# Shaping a helical minibinder for a DUF3592 protein

How does a small protein grip a long helix whose chemistry changes along the way? This site, on a DUF3592 domain-containing protein from an unclassified Massilia, begins with charged and polar side chains, then runs into a greasy stretch where glycines and alanines sit between bulkier residues.

Target sequence: MSRKKQYQGARGGFCLVFAAAILASMGWYWGGFYAQGFRPFMQYETAQGLILDAGQSRCGRRKQTEQWVRYQYTVKGIVYHGDRYVLGDQCGSIDQTPLYLGDNRVLVYYSVKRPAFSVLIRRWGNGTILITLMAASLFAGSLYGWVVATRKA

The starting binder has 78 residues and lays two helices against the site: SKEEELKILTKFHEFGNKLFIYGLKEMKEDLEEMKKEAKDEKEEEEVKEIEFYYSFAQFLYIIHHIIFIYNVKIILNN

Here is the predicted structure of the unmutated complex.
């Protein structure tokens, strides 16, 4: 095998490892949302919620801010507490607003099967969308690099 | 349930392992041939470059195992 083929082959192998690392990182990231109660194809119903507290804080060590909220709502006589504006990452801008009903009341979307899981806005956070799209692009690019290096060998 | 979560996690980890192992194997085979055939400073620099990438790939594989162990621990403690 020529020197040039060996070099391209080694770089191809790295592309596969890098793709595997992206897949693992995204699995962990999305697994965190699963642990919070997110499930694919969730059905939502509505309840009137009461906002107990709200504010802004820094997103851990990042310079970005997080809008945070604490609310409660009742489903079939059981009181639940929620703290989510959007699905996924709460950090960053939220370009849609909850439906406020006055007197600290808000429309809450809760999961039919898991009423303890709820959001105020049925959208994914912009941060989660961006990270997932960027990871998908990097993953596709890494797989392409591996396939090209392997086929040319 | 815990059983379903462990099954999914294990299958995901096994798939990841196959990709990591295959990629690391390809890198190691090519790297060893490059070491045998390096003739000048340019080719030695290429060897050093690939050695760095191989070390970094090995680190990523270790992290993959650490994440698996951590996630198993979380599931069993719920």
């Amino acid at each position: 095998m020529s020197r040039k083929k060996q070099y391209q082959g080694a770089r191809g192998g790295f592309c596969l490892v890098f793709a595997a690392a992206i897949l693992a990182s995204m699995g962990w990231y999305w697994g965190g949302f699963y642990a919070q109660g997110f499930r694919p194809f969730m059905q939502y119903e509505t309840a009137q919620g009461l906002i107990l507290d709200a504010g802004q804080s820094r997103c851990g060590r990042r310079k970005q801010t997080e809008q945070w909220v604490r609310y409660q709502y009742t489903v079939k006589g059981i009181v639940y507490h929620g703290d989510r504006y959007v699905l996924g990452d709460q950090c960053g801008s939220i370009d849609q607003t909850p439906l406020y009903l006055g007197d600290n009341r808000v429309l809450v979307y809760y999961s039919v099967k898991r009423p303890a899981f709820s959001v105020l806005i049925r959208r994914w956070g912009n941060g989660t969308i961006l990270i997932t799209l960027m990871a998908a692009s990097l993953f596709a690019g890494s797989l392409y690099g591996w396939v090209v290096a392997t086929r040319k060998a | 349930s815990k059983e379903e979560e462990l099954k999914i996690l294990t299958k995901f980890h096994e798939f990841g392992n196959k990709l990591f192992i295959y990629g690391l194997k390809e890198m190691k085979e090519d790297l060893e041939e490059m070491k045998k055939e390096a003739k000048d400073e340019k080719e030695e620099e290429e060897v050093k470059e690939i050695e760095f990438y191989y070390s970094f790939a090995q680190f990523l594989y270790i992290i993959h195992h650490i994440i698996f162990i951590y996630n198993v621990k979380i599931i069993l403690n719920n």

All structures and outcomes here are computed, so every verdict on binding is a prediction from a modelled interface, not a measurement. Each variant is built from and compared with the reference, meaning the best design so far.

## L19T + I67N

The binder's Leu19, in its first helix, rests on target Ala20, while Ile67, in its second, meets target Trp28. What happens when both become polar?

Predicted affinity decreases, and no reliable bound arrangement emerges. Losing nonpolar surface against nonpolar partners is a plausible cause, though neither swap can be singled out.

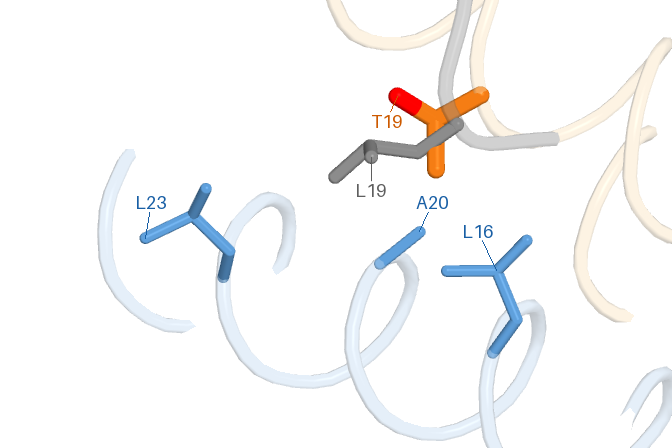
L19T is shown near target Leu16, Ala20 and Leu23, with the old side chain gray, the new one orange and target residues blue. These views use one predicted model apiece and draw its polar contacts as dashes; the text follows the consensus of the predictions, so the two can differ.

## E43M + V47I

In the second helix, Glu43 lies against target Arg3 and hydrogen-bonds to it through the binder's backbone, while Val47 only grazes it. Does this spot suit greasier side chains?

The variant ranks lower. Its placement is uncertain, but removing a negative charge beside an arginine may contribute.

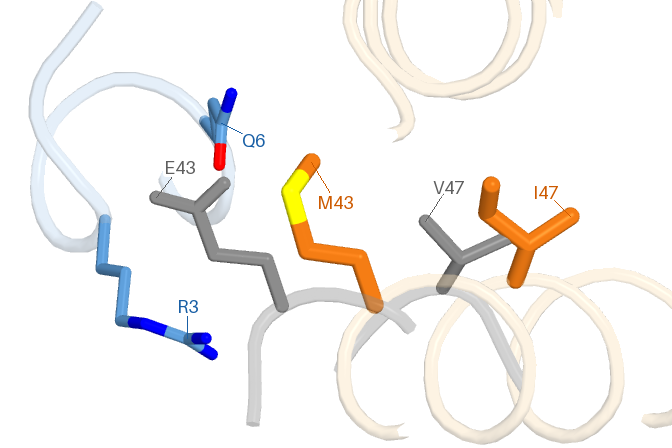
E43M + V47I appears with target Arg3 and Gln6.

## H64F + N71F

Farther along that helix, His64 brushes target Ala24 and Asn71 brushes target Trp28. Can phenylalanines make more of these light contacts?

The pair is predicted to be damaging and yields no dependable complex. The rings may be too bulky here, or a useful polar group may be lost.

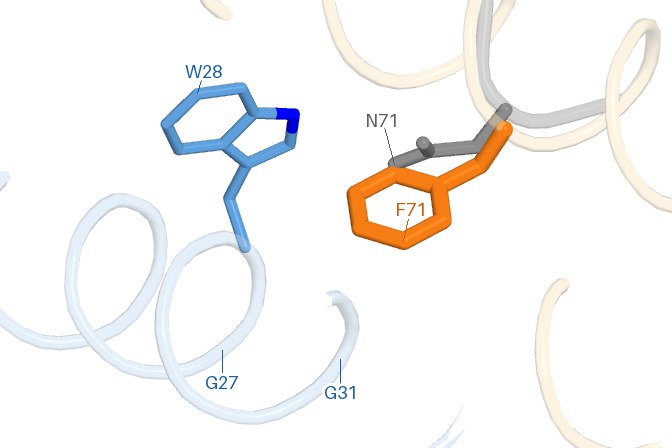
N71F is overlaid on the earlier design's pose beside target Gly27, Trp28 and Gly31.

## E43N + Y70F

Binder Glu43, next to target Arg3, becomes a neutral amide, and Tyr70, at the edge of target Trp28, loses its hydroxyl. Do such mild swaps matter?

Predicted affinity decreases. No trustworthy structure shows why, although this variant shares the loss of the Glu43 charge with E43M + V47I.

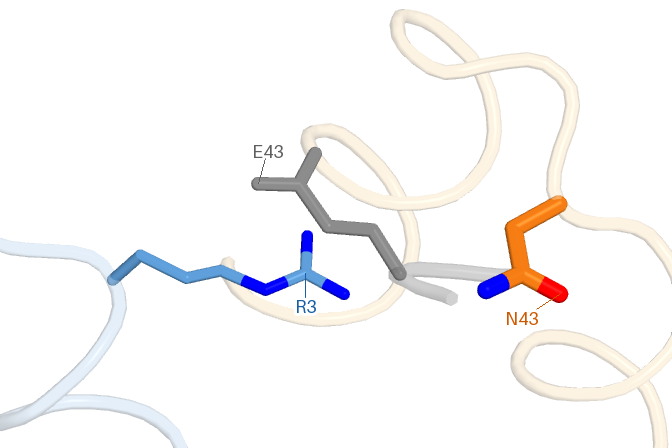
E43N is superimposed on the earlier pose next to target Arg3.

## G23N + E46Y

The binder's Gly23 sits just within reach of target Gly13, Leu16 and Val17. Its Glu46 forms a salt bridge with target Arg3 and leans on Tyr7. How do larger, uncharged residues fare?

They rank lower, with the binding geometry unresolved. Tyrosine cannot keep the salt bridge, and asparagine may crowd a place where the helices pass close together.

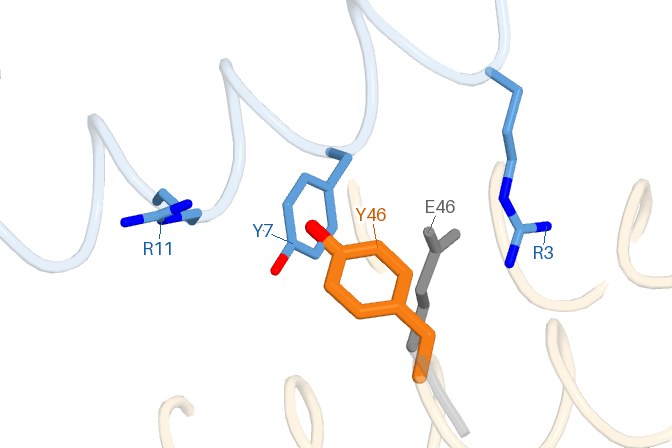
E46Y is laid onto the earlier pose among target Arg3, Tyr7 and Arg11.

## Y22F + Y53L

Tyr22 in the first helix contacts target Leu16 and Trp146, and Tyr53 in the second contacts target Phe14. What follows from replacing both tyrosines with purely nonpolar residues?

Predicted affinity increases greatly, and this variant becomes the reference. Phe22 and Leu53 keep the same partners. Elsewhere, binder Glu5 gains a hydrogen bond to target Tyr34, and Ala57 and Ile67 reach target Phe14 and Ala24 respectively, while some other contacts lapse. Side chains without hydroxyls probably sit more comfortably in these greasy surroundings, but the credit belongs to the pair.

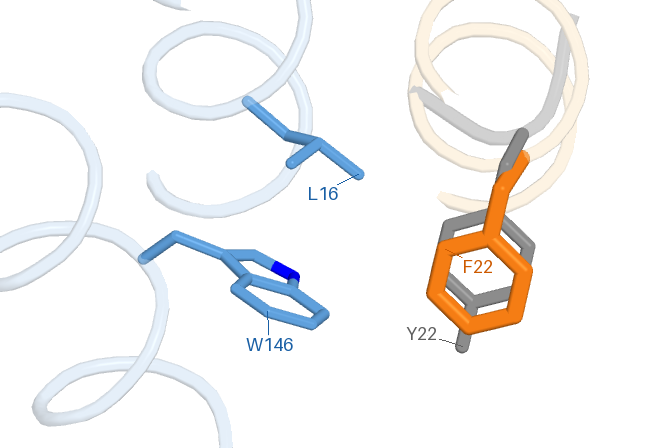
Y22F is shown with target Leu16 and Trp146.

## I50S + L60E

Binder Ile50 nestles against target Tyr7 and Ala10, and Leu60 against target Ala21. Can a serine and a glutamate take their places?

The variant ranks far lower and cannot be placed with confidence. Serine likely leaves a gap, while glutamate would bring a charge to a surface that offers it no partner.

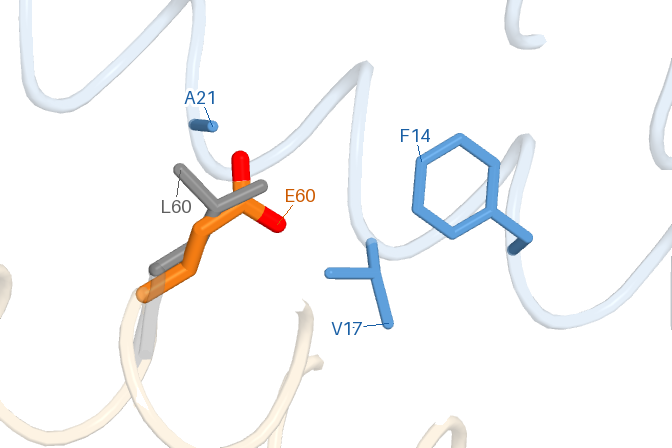
L60E is overlaid on the earlier pose near target Phe14, Val17 and Ala21.

## A57Y + H64I

The binder's small Ala57 touches target Phe14 and Val17, while His64 skims target Ala24. What do a large ring and a branched hydrocarbon bring?

They are predicted to be severely damaging, leaving no convincing complex. Tyrosine may not fit where a methyl group sits, though replacing His64 could also be costly.

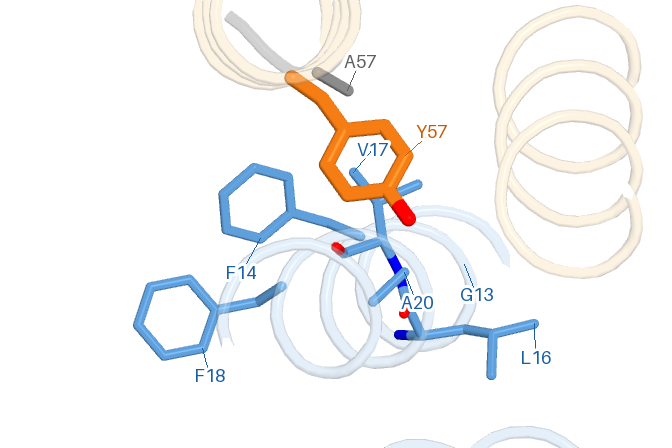
A57Y is set onto the earlier pose among target residues including Gly13, Phe14, Val17 and Phe18.

## L19A

In the reference, binder Leu19 covers target Leu16 and Ala20. Is alanine, nonpolar but shorter, enough?

Predicted affinity decreases sharply. Ala19 still reaches Leu16 but loses Ala20. Binder Phe15 also parts from target Leu23, and Glu26 loses its hydrogen bond to target Trp146. This lone swap suggests that leucine's reach helps seat the surrounding helix.

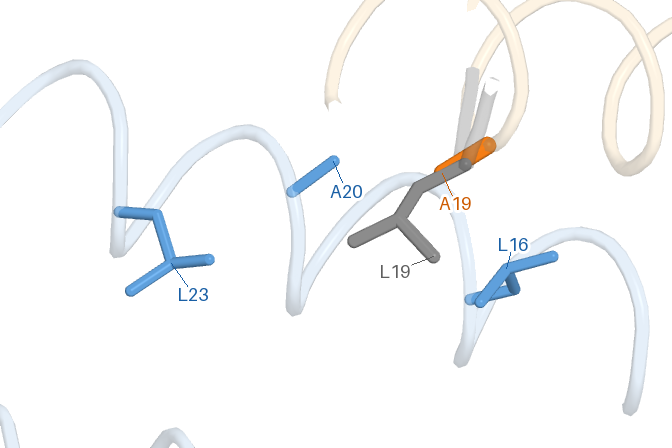
L19A appears beside target Leu16, Ala20 and Leu23.

## I50V + L53Y

Binder Ile50, on target Tyr7 and Ala10, is shortened by a carbon, while Leu53, on target Phe14, returns to tyrosine. Where does this combination rank?

It ranks far lower, and its contacts cannot be read reliably. The result fits a preference for leucine at position 53, but valine may also fall short of its partners.

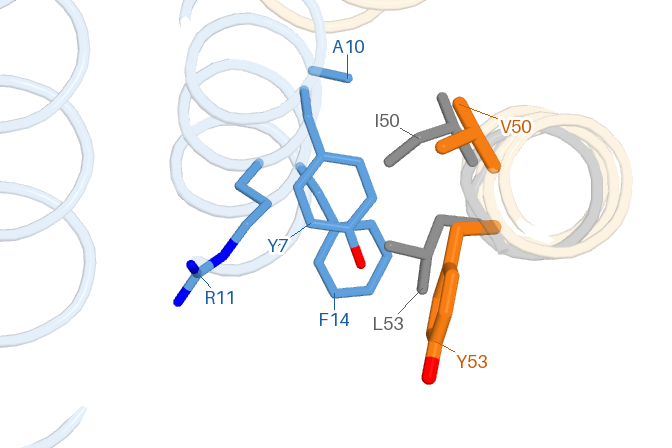
I50V + L53Y is shown with target Tyr7, Ala10, Arg11 and Phe14.

## N71G

Binder Asn71 makes only glancing contact with target Gly27, Trp28 and Gly31. What happens without its side chain?

The swap is predicted to be highly damaging. Gly71 holds no steady contact, and despite some new packing elsewhere, binder Glu5 and Glu49 lose their hydrogen bonds to target Tyr34 and Tyr7. The local contacts hardly explain so large an effect; glycine's tendency to loosen helices might.

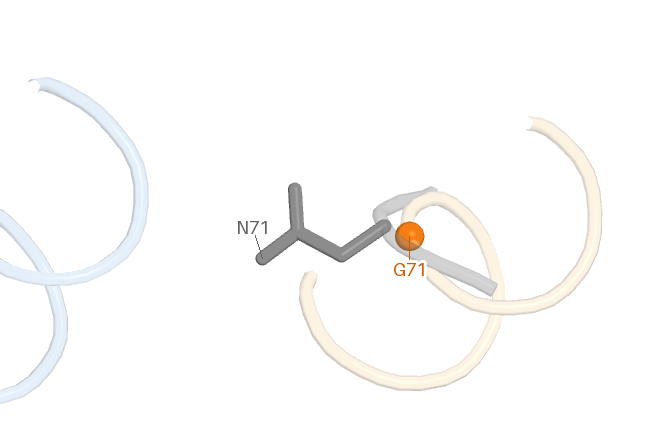
N71G is shown with the old binder laid onto the new pose.

## F12Y

Phe12, in the binder's first helix, rests against target Leu23. What does adding a hydroxyl do here?

Predicted affinity increases, and Tyr12 is carried into the new reference. The ring stays on Leu23 and the residue now hydrogen-bonds to that leucine's backbone. Even a greasy helix has polar backbone atoms, and reaching one probably makes this hydroxyl worthwhile.

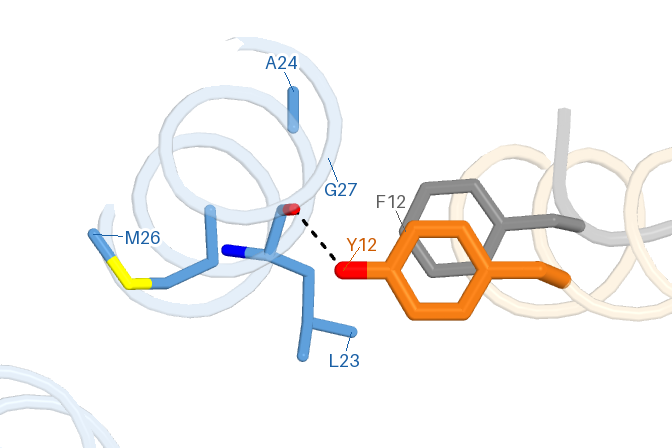
F12Y appears with target Leu23, Ala24, Met26 and Gly27.

## G16V + I63Y

Binder Gly16 scarcely reaches target Ala20, and Ile63 has no lasting target contact. Does enlarging both change the ranking?

The pair is predicted to be tolerated, ranking about level, so the reference stays. Val16 meets target Ala20 and Leu23, and Tyr63 hydrogen-bonds to target Ser25. However, binder Asn71 loses a hydrogen bond to the backbone of target Gly27, and Ile74 leaves target Gly31 and Tyr34. Gains and losses appear to cancel.

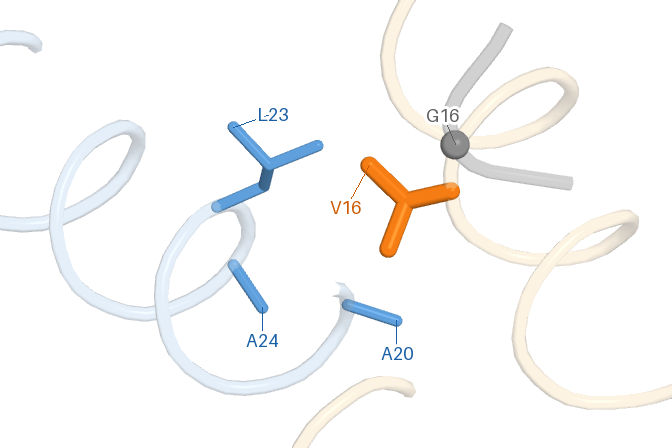
G16V is shown near target Ala20, Leu23 and Ala24.

## I67E

Binder Ile67 lies against target Ala24 and Trp28. How does glutamate do in its place?

Predicted affinity decreases steeply, with no settled bound structure. Burying a charge on this nonpolar patch is the likely penalty, in keeping with the earlier variant that carried a polar asparagine here.

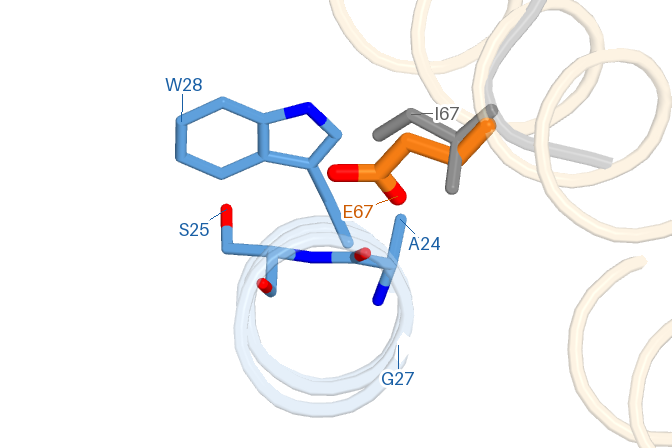
I67E is overlaid on the earlier pose beside target Ala24, Ser25, Gly27 and Trp28.

## E26Q + D30Q

In the first helix, Glu26 hydrogen-bonds to target Trp146. Asp30 touches target Gln6, Gly9 and Ala10, bonding to the Ala10 backbone. What if both acids become glutamine?

The change is predicted to be advantageous and gives the new reference. Gln26 keeps the Trp146 bond, adds others to target Thr150 and the Gly9 backbone, and settles against Gly13. Gln30 keeps its neighbours but loses the backbone bond. Amides can both donate and accept hydrogen bonds and cost less to bury than acids, which may explain the joint gain.

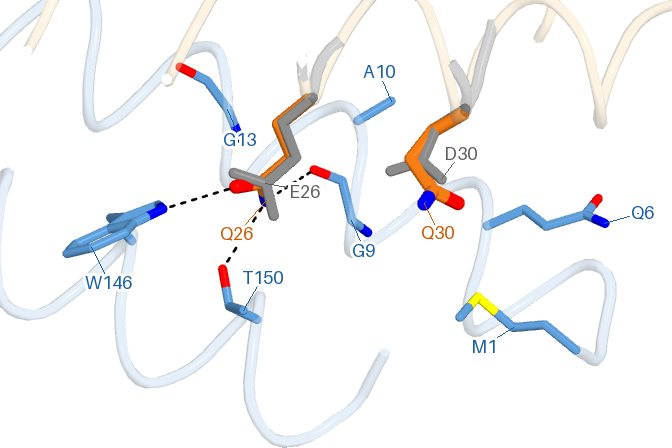
E26Q + D30Q is shown with target residues including Gln6, Gly9, Ala10, Gly13, Trp146 and Thr150.

## G23M + N71T

Binder Gly23 lightly touches target Gly13, Leu16 and Val17, while Asn71 hydrogen-bonds to the backbone of target Gly27. Do methionine and threonine suit these places?

The variant ranks far lower, and the binder shifts on the target. Met23 contacts target Val17, Thr71 merely grazes target Trp28 and Gly32, and binder Glu5 loses its hold on target Tyr34 and Arg39. Methionine may wedge the helices out of position, and threonine may be too short to keep asparagine's bond.

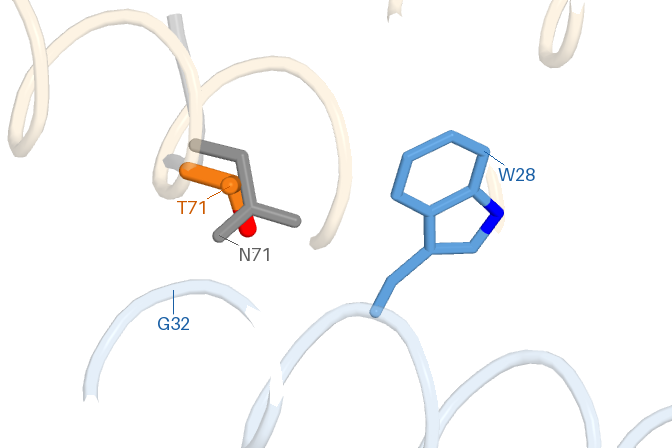
N71T appears near target Trp28 and Gly32, with the old binder laid onto the new pose.

## I50L

Binder Ile50 still sits on target Tyr7 and Ala10. Does it matter where its side chain branches?

Predicted affinity is essentially unchanged, and the reference keeps isoleucine. Leu50 holds the same partners, although binder Glu33 and Glu49 lose packing against target Gln6 and Tyr7. Nonpolar bulk seems to count for more here than exact shape.

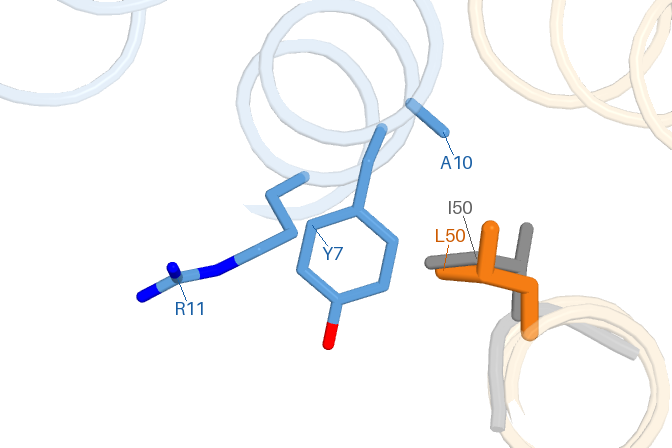
I50L is shown beside target Tyr7, Ala10 and Arg11.

## F15L + E43K

Binder Phe15 leans on target Leu23, and Glu43 by now has a salt bridge to target Arg3 as well as its backbone hydrogen bond. What comes of a smaller hydrophobe and a reversed charge?

Together they are predicted to be strongly damaging. Leu15 still touches Leu23, while Lys43 lies against Arg3 with neither polar link, and binder Asn71 loses its bond to target Gly27. Repulsion between positive charges is a likely cause, though the smaller Leu15 may share the blame.

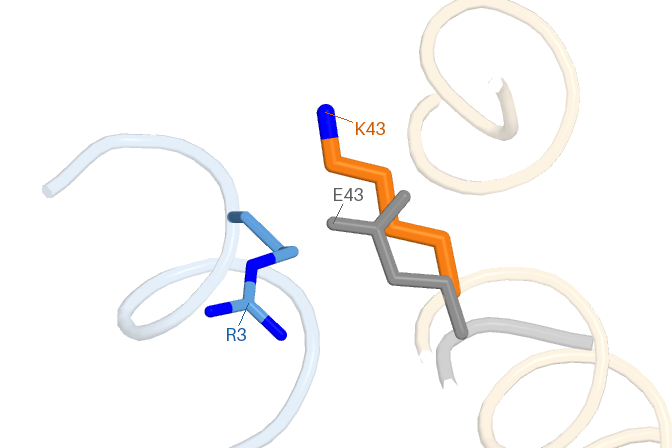
E43K appears next to target Arg3.

## What this target asks of a binder

The best design carries F12Y + Y22F + E26Q + D30Q + Y53L. It ranks far higher than the start, and its interface is modelled with confidence.

Final sequence: SKEEELKILTKYHEFGNKLFIFGLKQMKEQLEEMKKEAKDEKEEEEVKEIEFLYSFAQFLYIIHHIIFIYNVKIILNN

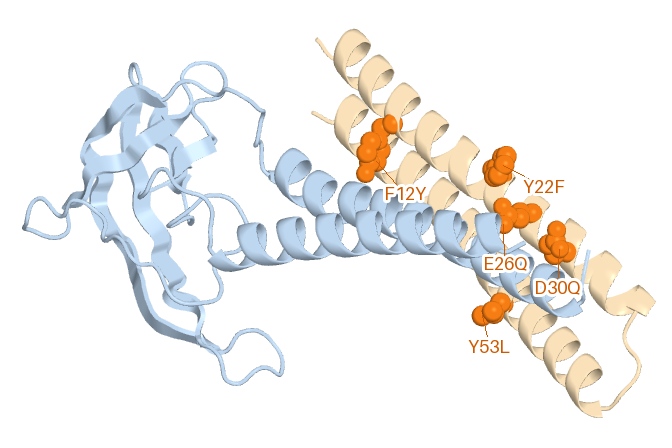
The whole final complex shows the target in pale blue and the binder in pale orange, with side chains that differ from the start as orange spheres.

The predictions favor a nonpolar strip along the target's greasy stretch. Single swaps support binder Leu19 against target Leu16 and Ala20, and Ile67 against target Ala24 and Trp28. Binder Phe22 and Leu53 are favored as a pair, and position 50 accepts either isoleucine or leucine.

They also favor neutral polar groups that reach the target's backbone: binder Tyr12 to target Leu23, Asn71 to target Gly27, and Gln26, introduced together with Gln30, to target Gly9. Acidic residues appear best placed near the target's arginines, with binder Glu43 and Glu46 at Arg3 and Glu5 at Arg39, although no swap tests any of them alone.

The clearest things to avoid are trimming binder position 19 to alanine, placing an acid at 67 and putting glycine at 71. Paired swaps also caution against enlarging Gly23 or Ala57, making His64 greasy, or making positions 50 and 60 polar. New contacts are expected to help most when the rest of this long interface stays in place.